# Editing a nanobody against RNA polymerase subunit sigma-70

Our target is RNA polymerase subunit sigma-70: MGETDEDLWRDCITGNADAFGALFDRHADAVFRYCLSRCGSWHDAEELVSITFLEAWRQRDRLRPEKDTVLPWLLGVATNANRNRARGSRRHADFLARLPHSDPRHGQHEADHAEAVASRLDAERAVRELLDTTAGLNDGERDVVVLCLMNGIGQEEAAKTLGVRTGTVKSRLHRARAKLAAMNRDLVPIEQLDTTIVEARLP

Our starting nanobody, numbered sequentially along its chain, is: QLQLVESGGGLVQAGGSMRLSCAASRNIVSLDTGWHRQAPGKQRELVAKIEIGLTDYADSVKGRFTISRDNTKNTVYLQMNSLKVEDTAVYYCAARNPLLGVSYWGQGTQVTVSS

Predicted complex (target, then binder):
Amino acid sequence: MGETDEDLWRDCITGNADAFGALFDRHADAVFRYCLSRCGSWHDAEELVSITFLEAWRQRDRLRPEKDTVLPWLLGVATNANRNRARGSRRHADFLARLPHSDPRHGQHEADHAEAVASRLDAERAVRELLDTTAGLNDGERDVVVLCLMNGIGQEEAAKTLGVRTGTVKSRLHRARAKLAAMNRDLVPIEQLDTTIVEARLP
Amino acid sequence: QLQLVESGGGLVQAGGSMRLSCAASRNIVSLDTGWHRQAPGKQRELVAKIEIGLTDYADSVKGRFTISRDNTKNTVYLQMNSLKVEDTAVYYCAARNPLLGVSYWGQGTQVTVSS
């Protein structure tokens, strides 16, 4: 799609469900990865995604993306929804099924079902193992680790999501990395200081 | 710490298939894992990767190569089909801890595709 997030959101404000469906298709994977990182459970993450997009739709006329992306705002909605997700979760699945771009059969194949089950279990284990590694971090440090390191969200975007200054994200990441390195000293090879690693494009 | 050992490389005719394996010395479930390659005189390039919720491929191999991972065996695979002479390279298994920012590399395995 060639439309910007701002263009799509503007149409959402007028009640255009097709535009909202396009935003869902564009951002659902990133929102899901974040939700999974918060929940550690695939099922709970699916529910949280549903809640997030329902709340985003309900609040569509209150917030306006400045120009680049609605993702930081969506992640902020997800953060708030995670705190309250015990309520209303079942209704949110029905909402997503009714979106014009959320055809119940969309993206499903027989092979996708089998690979999706295996991928879900692996993703849950991966998240739980990474979150266990963060057990020594305070909440603010864990928040930036989950956003920036586990989910690849930029520092400015993470600051918007968390409602803090970018400098706060930077300092929290610095402290978090130092703590993580100290707690996992046996996992950091000495030769990693060597420059033989592929530069900024490492996986 | 974490050791990665590639196997399965060798000589194959164009149009053929080959499967590379990468055995890890410990659990890799929480690691980003993938395959890179380096042809003579070229920079190392990403071929395929598996991250949480994401599998991705270089454009040059899409539809021909398949990455998979068996976390119970701590093994990453690269199935290479419809091989071309330009796929000739040393293939490296790689893993990265996203929280620590450290990378682990295998020694590499040579894949040679003859015409």

Every structure here is computed, and the effect of each edit is inferred from a prediction rather than measured.

## I52E and S103H

We begin with I52E in the binder's CDR2 loop and S103H in CDR3, and this candidate is predicted to bind far worse than the start. The original I52 rests against target A126 and V127 and makes a backbone hydrogen bond to R33, while binder S103 only grazes the target. The edited binder cannot be placed reliably, so we have no new contacts to inspect. A charge beside nonpolar residues is a plausible culprit.

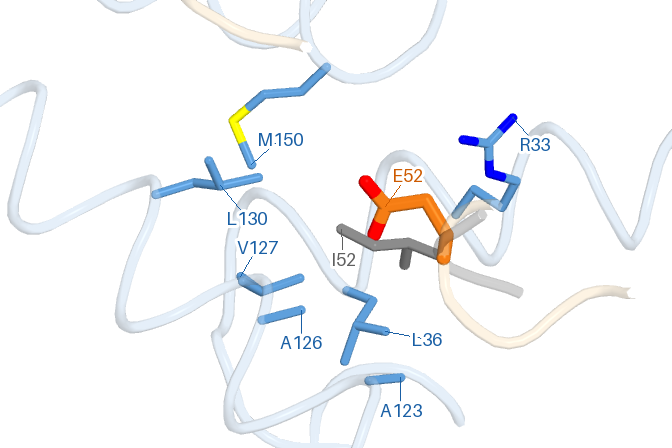
I52E is overlaid on the earlier pose near target R33, A126 and V127, with the old side chain gray, the new one orange and target residues blue. Each close-up shows one of several predicted models, with close polar atoms joined by dashes; the text goes by what most predictions agree on, which may be fewer bonds.

## I52A and L100Y

With I52A and the CDR3 edit L100Y, the modelled interaction stays about as strong. The small alanine only skims its nonpolar patch. L100 lies against target L180, N184, L187 and V188; tyrosine keeps L180 and N184 and hydrogen-bonds to the latter. The binder also moves, bringing its L54 against target F32 and W42, so gains may offset losses. The starting design remains the current lead.

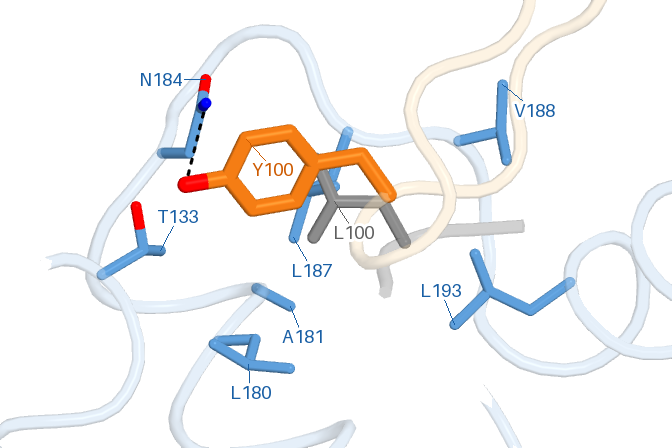
L100Y is shown among target L180, N184, L187 and V188.

## E51G and S103D

Next come E51G in CDR2 and S103D, which leave predicted binding essentially unchanged. Glycine gives up a faint contact with target R33, while D103 hydrogen-bonds through its backbone to target Q192. Neither original residue is closely engaged, which may be why so little changes. We keep neither edit.

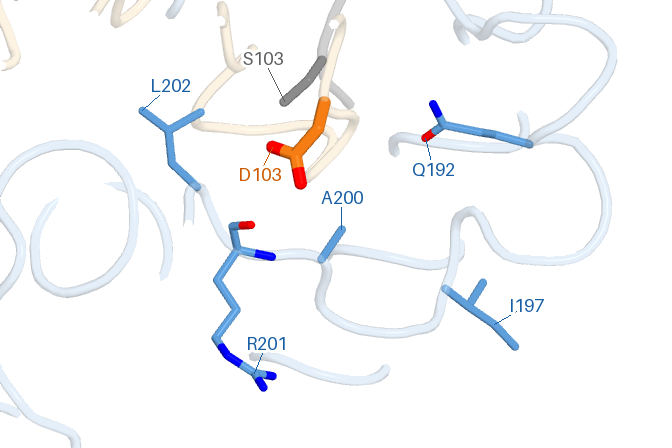
S103D appears beside target Q192, I197 and A200.

## L100S and V102K

This candidate carries L100S and V102K, both in CDR3, and is predicted to bind about as well as the current lead. L100 loses its patch around target L180 and L187, and V102 loses target V188 and Q192. The binder settles differently, with both new residues merely brushing target E191. The contacts don't explain why losing so much packing costs so little. The current lead stays.

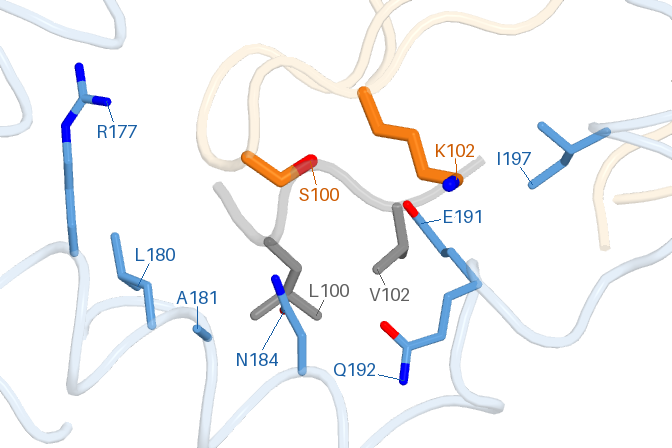
L100S and V102K are drawn with target L180, N184, E191 and Q192.

## V29W and V102Q

Now take V29W in CDR1 together with V102Q: the modelled interaction gets weaker. Tryptophan lies against target R125 just as valine does, so its bulk finds no new partner. Glutamine at 102 keeps target V188 but loses Q192. Since position 102 tolerates lysine in the previous candidate, we might suspect the tryptophan, though neither edit is tested alone.

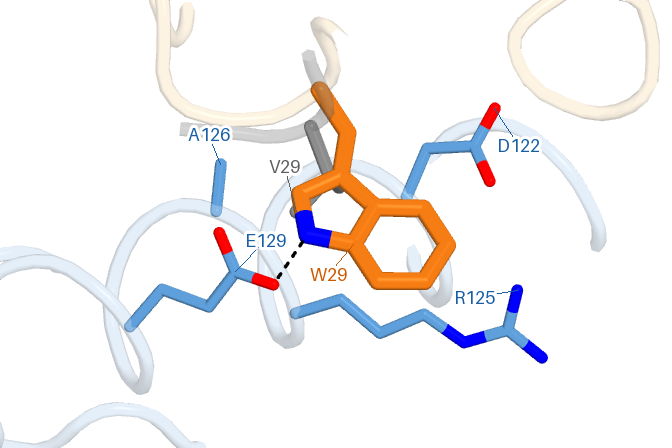
V29W is shown alongside target D122, R125, A126 and E129.

## E51D and R96Q

E51D and the CDR3 edit R96Q make no appreciable difference to predicted binding. The shorter acid at 51 stays in marginal contact with target R33, and glutamine at 96 gives up arginine's contact with target L202. That contact appears dispensable, and we stay with the current lead.

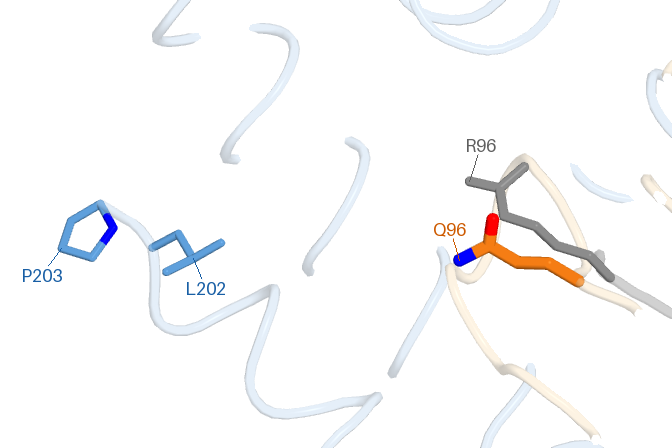
R96Q is drawn with target L202 and P203.

## I52L and G101Q

With I52L and the CDR3 edit G101Q, the modelled interaction gets stronger. Leucine sits against target R33 and V127, where isoleucine has A126, V127 and a backbone hydrogen bond to R33. G101 hardly reaches target R177, whereas glutamine supplies a side chain that meets target L149. A better nonpolar fit at 52, added surface at 101, or both could be responsible. This candidate becomes the current lead.

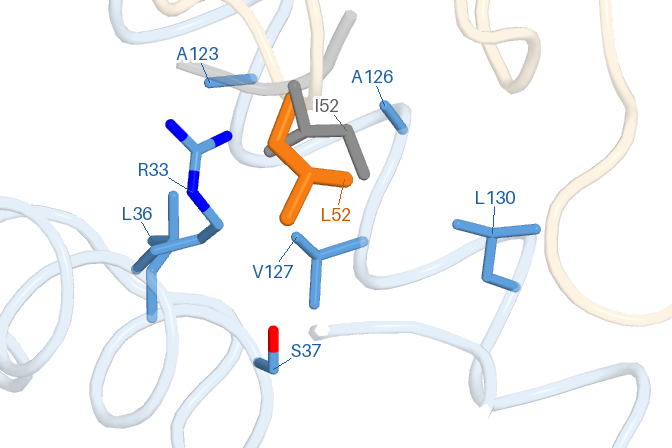
I52L appears among target R33, L36, A126 and V127.

## R96D and P98I

Adding R96D and P98I, both in CDR3, gives a candidate predicted to bind worse. Aspartate loses arginine's light contact with target L149. Isoleucine keeps proline's contact with target L130 and adds M150, and binder Q101 gains a hydrogen bond to target R177. So the contacts alone don't explain the decline. Reversing the charge at 96 or fitting a branched residue at 98 may disturb the loop.

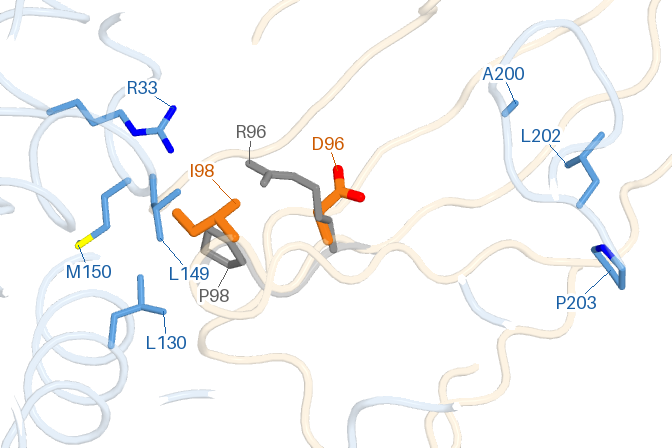
P98I and R96D are shown with target L130, L149, M150 and L202.

## V29L and G53V

What about V29L with the CDR2 edit G53V? This candidate is predicted to bind better. Leucine keeps valine's contacts with target R125 and A126 and extends to D122. G53 is only just in reach of target A123, but valine nestles against target F32, R33 and W42, whose aromatic rings suit a nonpolar partner. Binder L52 also picks up target L36. The added packing probably helps, and both edits join the current lead.

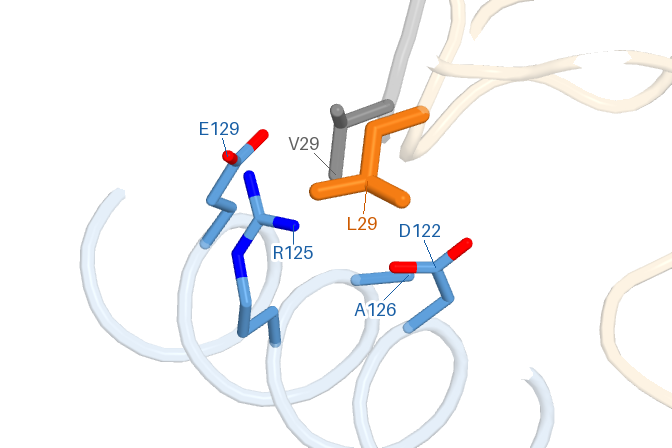
V29L is drawn beside target D122, R125 and A126.

## R26M and P98F

The modelled interaction gets much weaker with R26M in CDR1 and P98F. Methionine loses a glancing contact with target L187. Phenylalanine abandons proline's place against target L130 and only grazes L149, while the binder's framework residues L46 and K49 lose target P203. The rigid ring may fit poorly at 98, although R26M could share the blame.

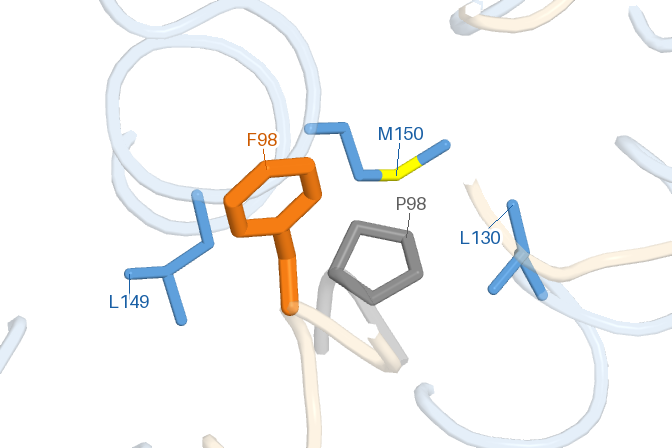
P98F appears with target L130, L149 and M150.

## P98M and S103Y

Pair P98M with S103Y, and predicted binding holds roughly steady. Flexible methionine retains target L130 and adds M150, so proline is apparently not essential. Tyrosine keeps serine's backbone hydrogen bond to target Q192 but loses its bond to the backbone of target A200. Binder L52 also sheds some packing. Neither edit is carried forward.

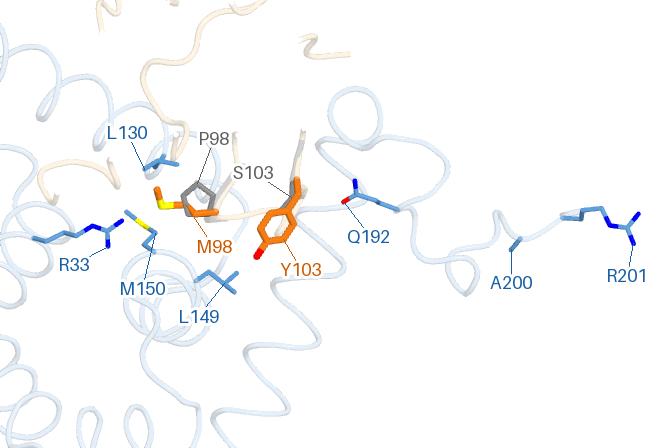
S103Y and P98M are shown with target L130, M150, Q192 and A200.

## D32Y and L54S

Here we have D32Y in CDR1 and L54S in CDR2, and the modelled interaction grows stronger. D32 has only fleeting contact with target R33 and L202. Tyrosine lies against target M150 and hydrogen-bonds to its backbone, a job that suits a ring with a polar tip. Serine keeps leucine's contact with target R33 but lets go of D29.

The binder repositions as well: its E51 forms a salt bridge with target R33, its S30 meets target E129, and its L99 meets target L149. The benefit may come from this whole rearrangement, and both edits enter the current lead.

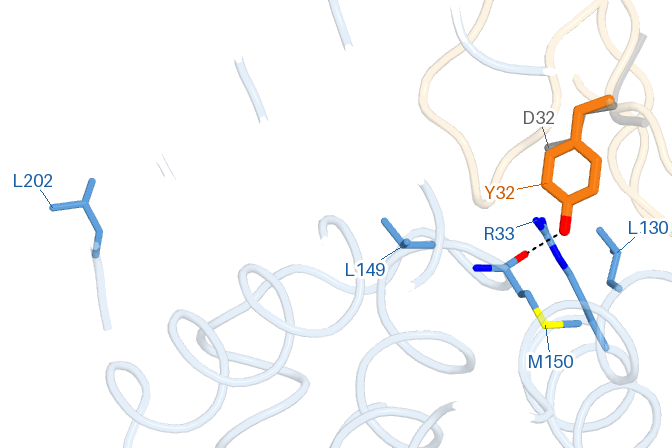
D32Y is drawn among target R33, L130, L149 and M150.

## E51W and V53E

A candidate with E51W and V53E is predicted to bind much worse. Tryptophan trades the salt bridge to target R33 for contact with L130 and M150. Glutamate at 53 leaves target F32, R33 and W42 and ends up loosely beside S119. The binder moves, and its P98 loses target L130. The likely problem is that CDR2 surrenders its charge pairing and its aromatic patch together.

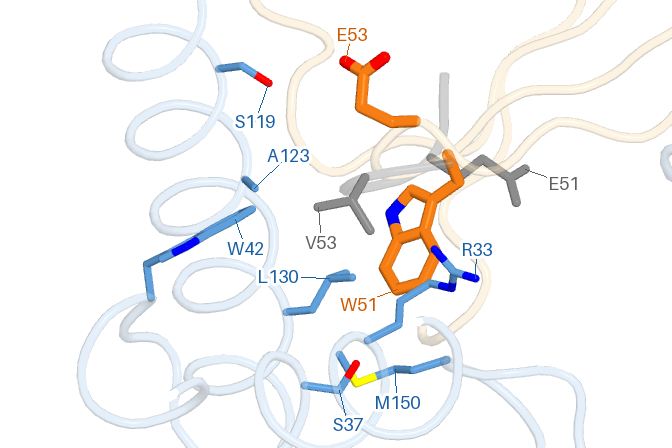
V53E and E51W appear with target R33, W42, S119, L130 and M150.

## L29H and V53E

When V53E comes with L29H instead, the modelled interaction is weaker than the current lead's. Histidine hydrogen-bonds to target R125 but lacks leucine's contacts with D122 and A126. Of valine's target partners, glutamate retains only W42, and binder Q101 loses its hydrogen bond to target R177. Both candidates with E53 decline, suggesting that an acid suits this patch poorly, though each has a companion edit.

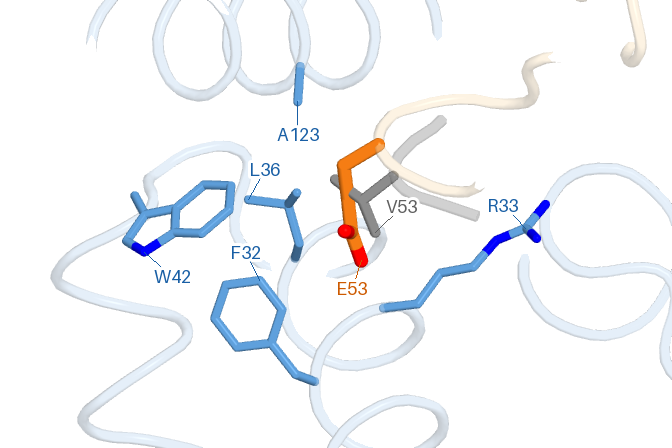
V53E is shown near target F32, R33 and W42.

## S54E and N97Y

Combining S54E with the CDR3 edit N97Y makes the modelled interaction far weaker. Locally, things look attractive: E54 turns serine's contact with target R33 into a salt bridge, and Y97 rests on target L130 and L187, where asparagine only skims L130. But the binder sits differently, its V53 leaves target F32 and R33, and its S30 loses a hydrogen bond to target E129. The new contacts seem to displace more valuable ones.

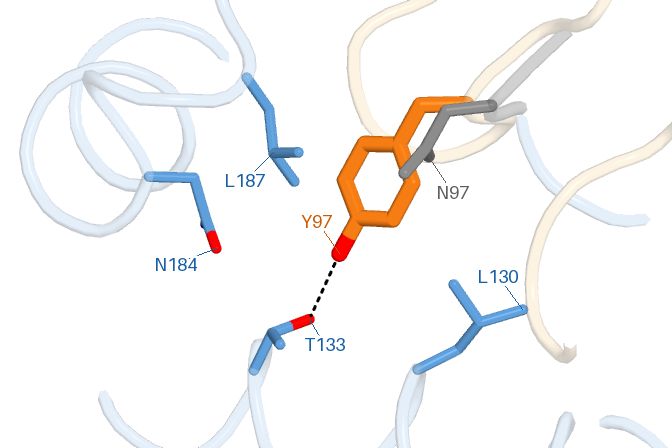
N97Y is drawn with target L130, T133, N184 and L187.

## S30K and P98M

With S30K in CDR1 and P98M, the nanobody is predicted to bind far worse. Serine hydrogen-bonds to target E129 and touches L130; lysine makes a salt bridge to E129 but loses L130. In the altered pose, binder L29 comes away from target D122, R125 and A126, and position 98 loses target L130. Because P98M is tolerated earlier, the long lysine is the likelier cause, although the surrounding sequence has since changed.

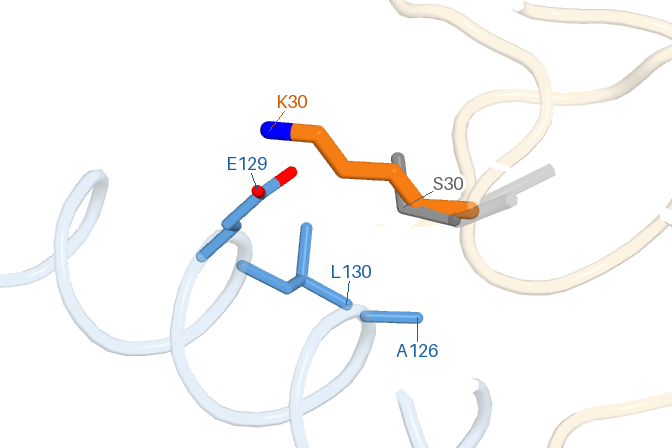
S30K appears beside target A126, E129 and L130.

## L52K and L100F

L52K and L100F together give a much weaker modelled interaction. Lysine leaves leucine's place against target V127 and hydrogen-bonds to the backbone of M150. Phenylalanine keeps target L180 and N184 but loses L187 and V188. Binder E51 also loses its salt bridge to target R33, and binder V53 loses target F32. Given the earlier tolerance for tyrosine and serine at 100, suspicion falls mainly on the charge at 52.

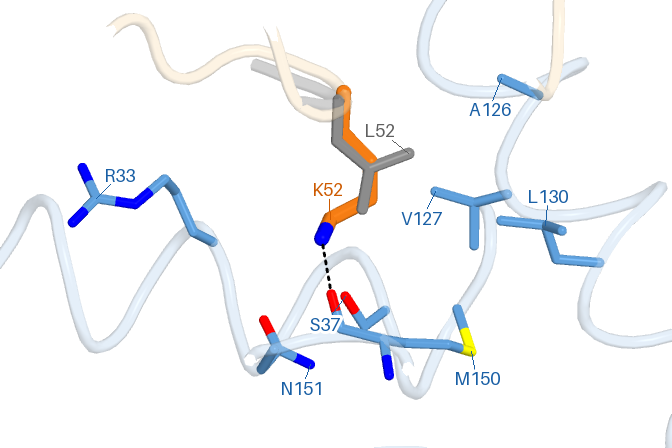
L52K is shown among target R33, V127, L130 and M150.

## V29L, D32Y, I52L, G53V, L54S and G101Q together

The best design overall carries these six edits and is predicted to bind far better than the start, with a confidently modelled interface. Here is its sequence: QLQLVESGGGLVQAGGSMRLSCAASRNILSLYTGWHRQAPGKQRELVAKIELVSTDYADSVKGRFTISRDNTKNTVYLQMNSLKVEDTAVYYCAARNPLLQVSYWGQGTQVTVSS

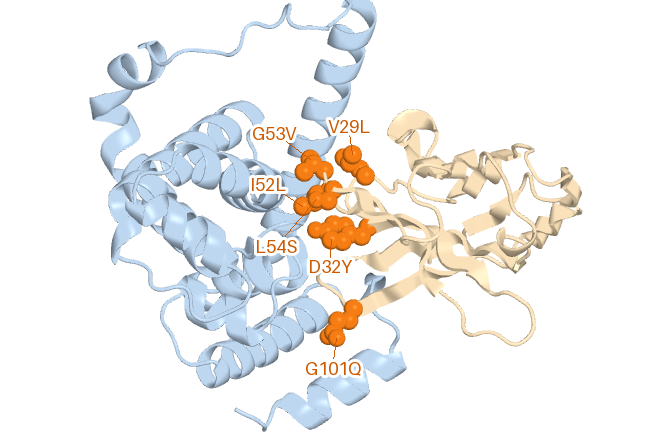
The whole complex shows the target in pale blue and the binder in pale orange, with side chains that differ from the start as orange spheres.

So what does this target want? The predictions favor medium-sized nonpolar side chains on the binder: L29 against target D122, R125 and A126, L52 against target V127, and V53 against target F32, R33 and W42. Around them they favor well-placed polar groups. Binder S30 hydrogen-bonds to target E129, Y32 to the backbone of target M150, and Q101 to target R177, while binder E51 pairs with target R33, which the small S54 also touches. Because edits come in pairs, these individual preferences remain inferences.

In CDR3, binder P98 and L99 cover target L130, and binder L100 and V102 cover the patch around target V188. Proline or methionine can serve at 98, and positions 100 and 102 look more forgiving, at least in the starting design.

The predictions argue against a charge at binder position 52, an acid at 53, aromatic rings at 29 or 98, and lysine at 30. They also disfavor gaining a salt bridge when the price is pulling CDR1 or CDR2 away from its nonpolar contacts.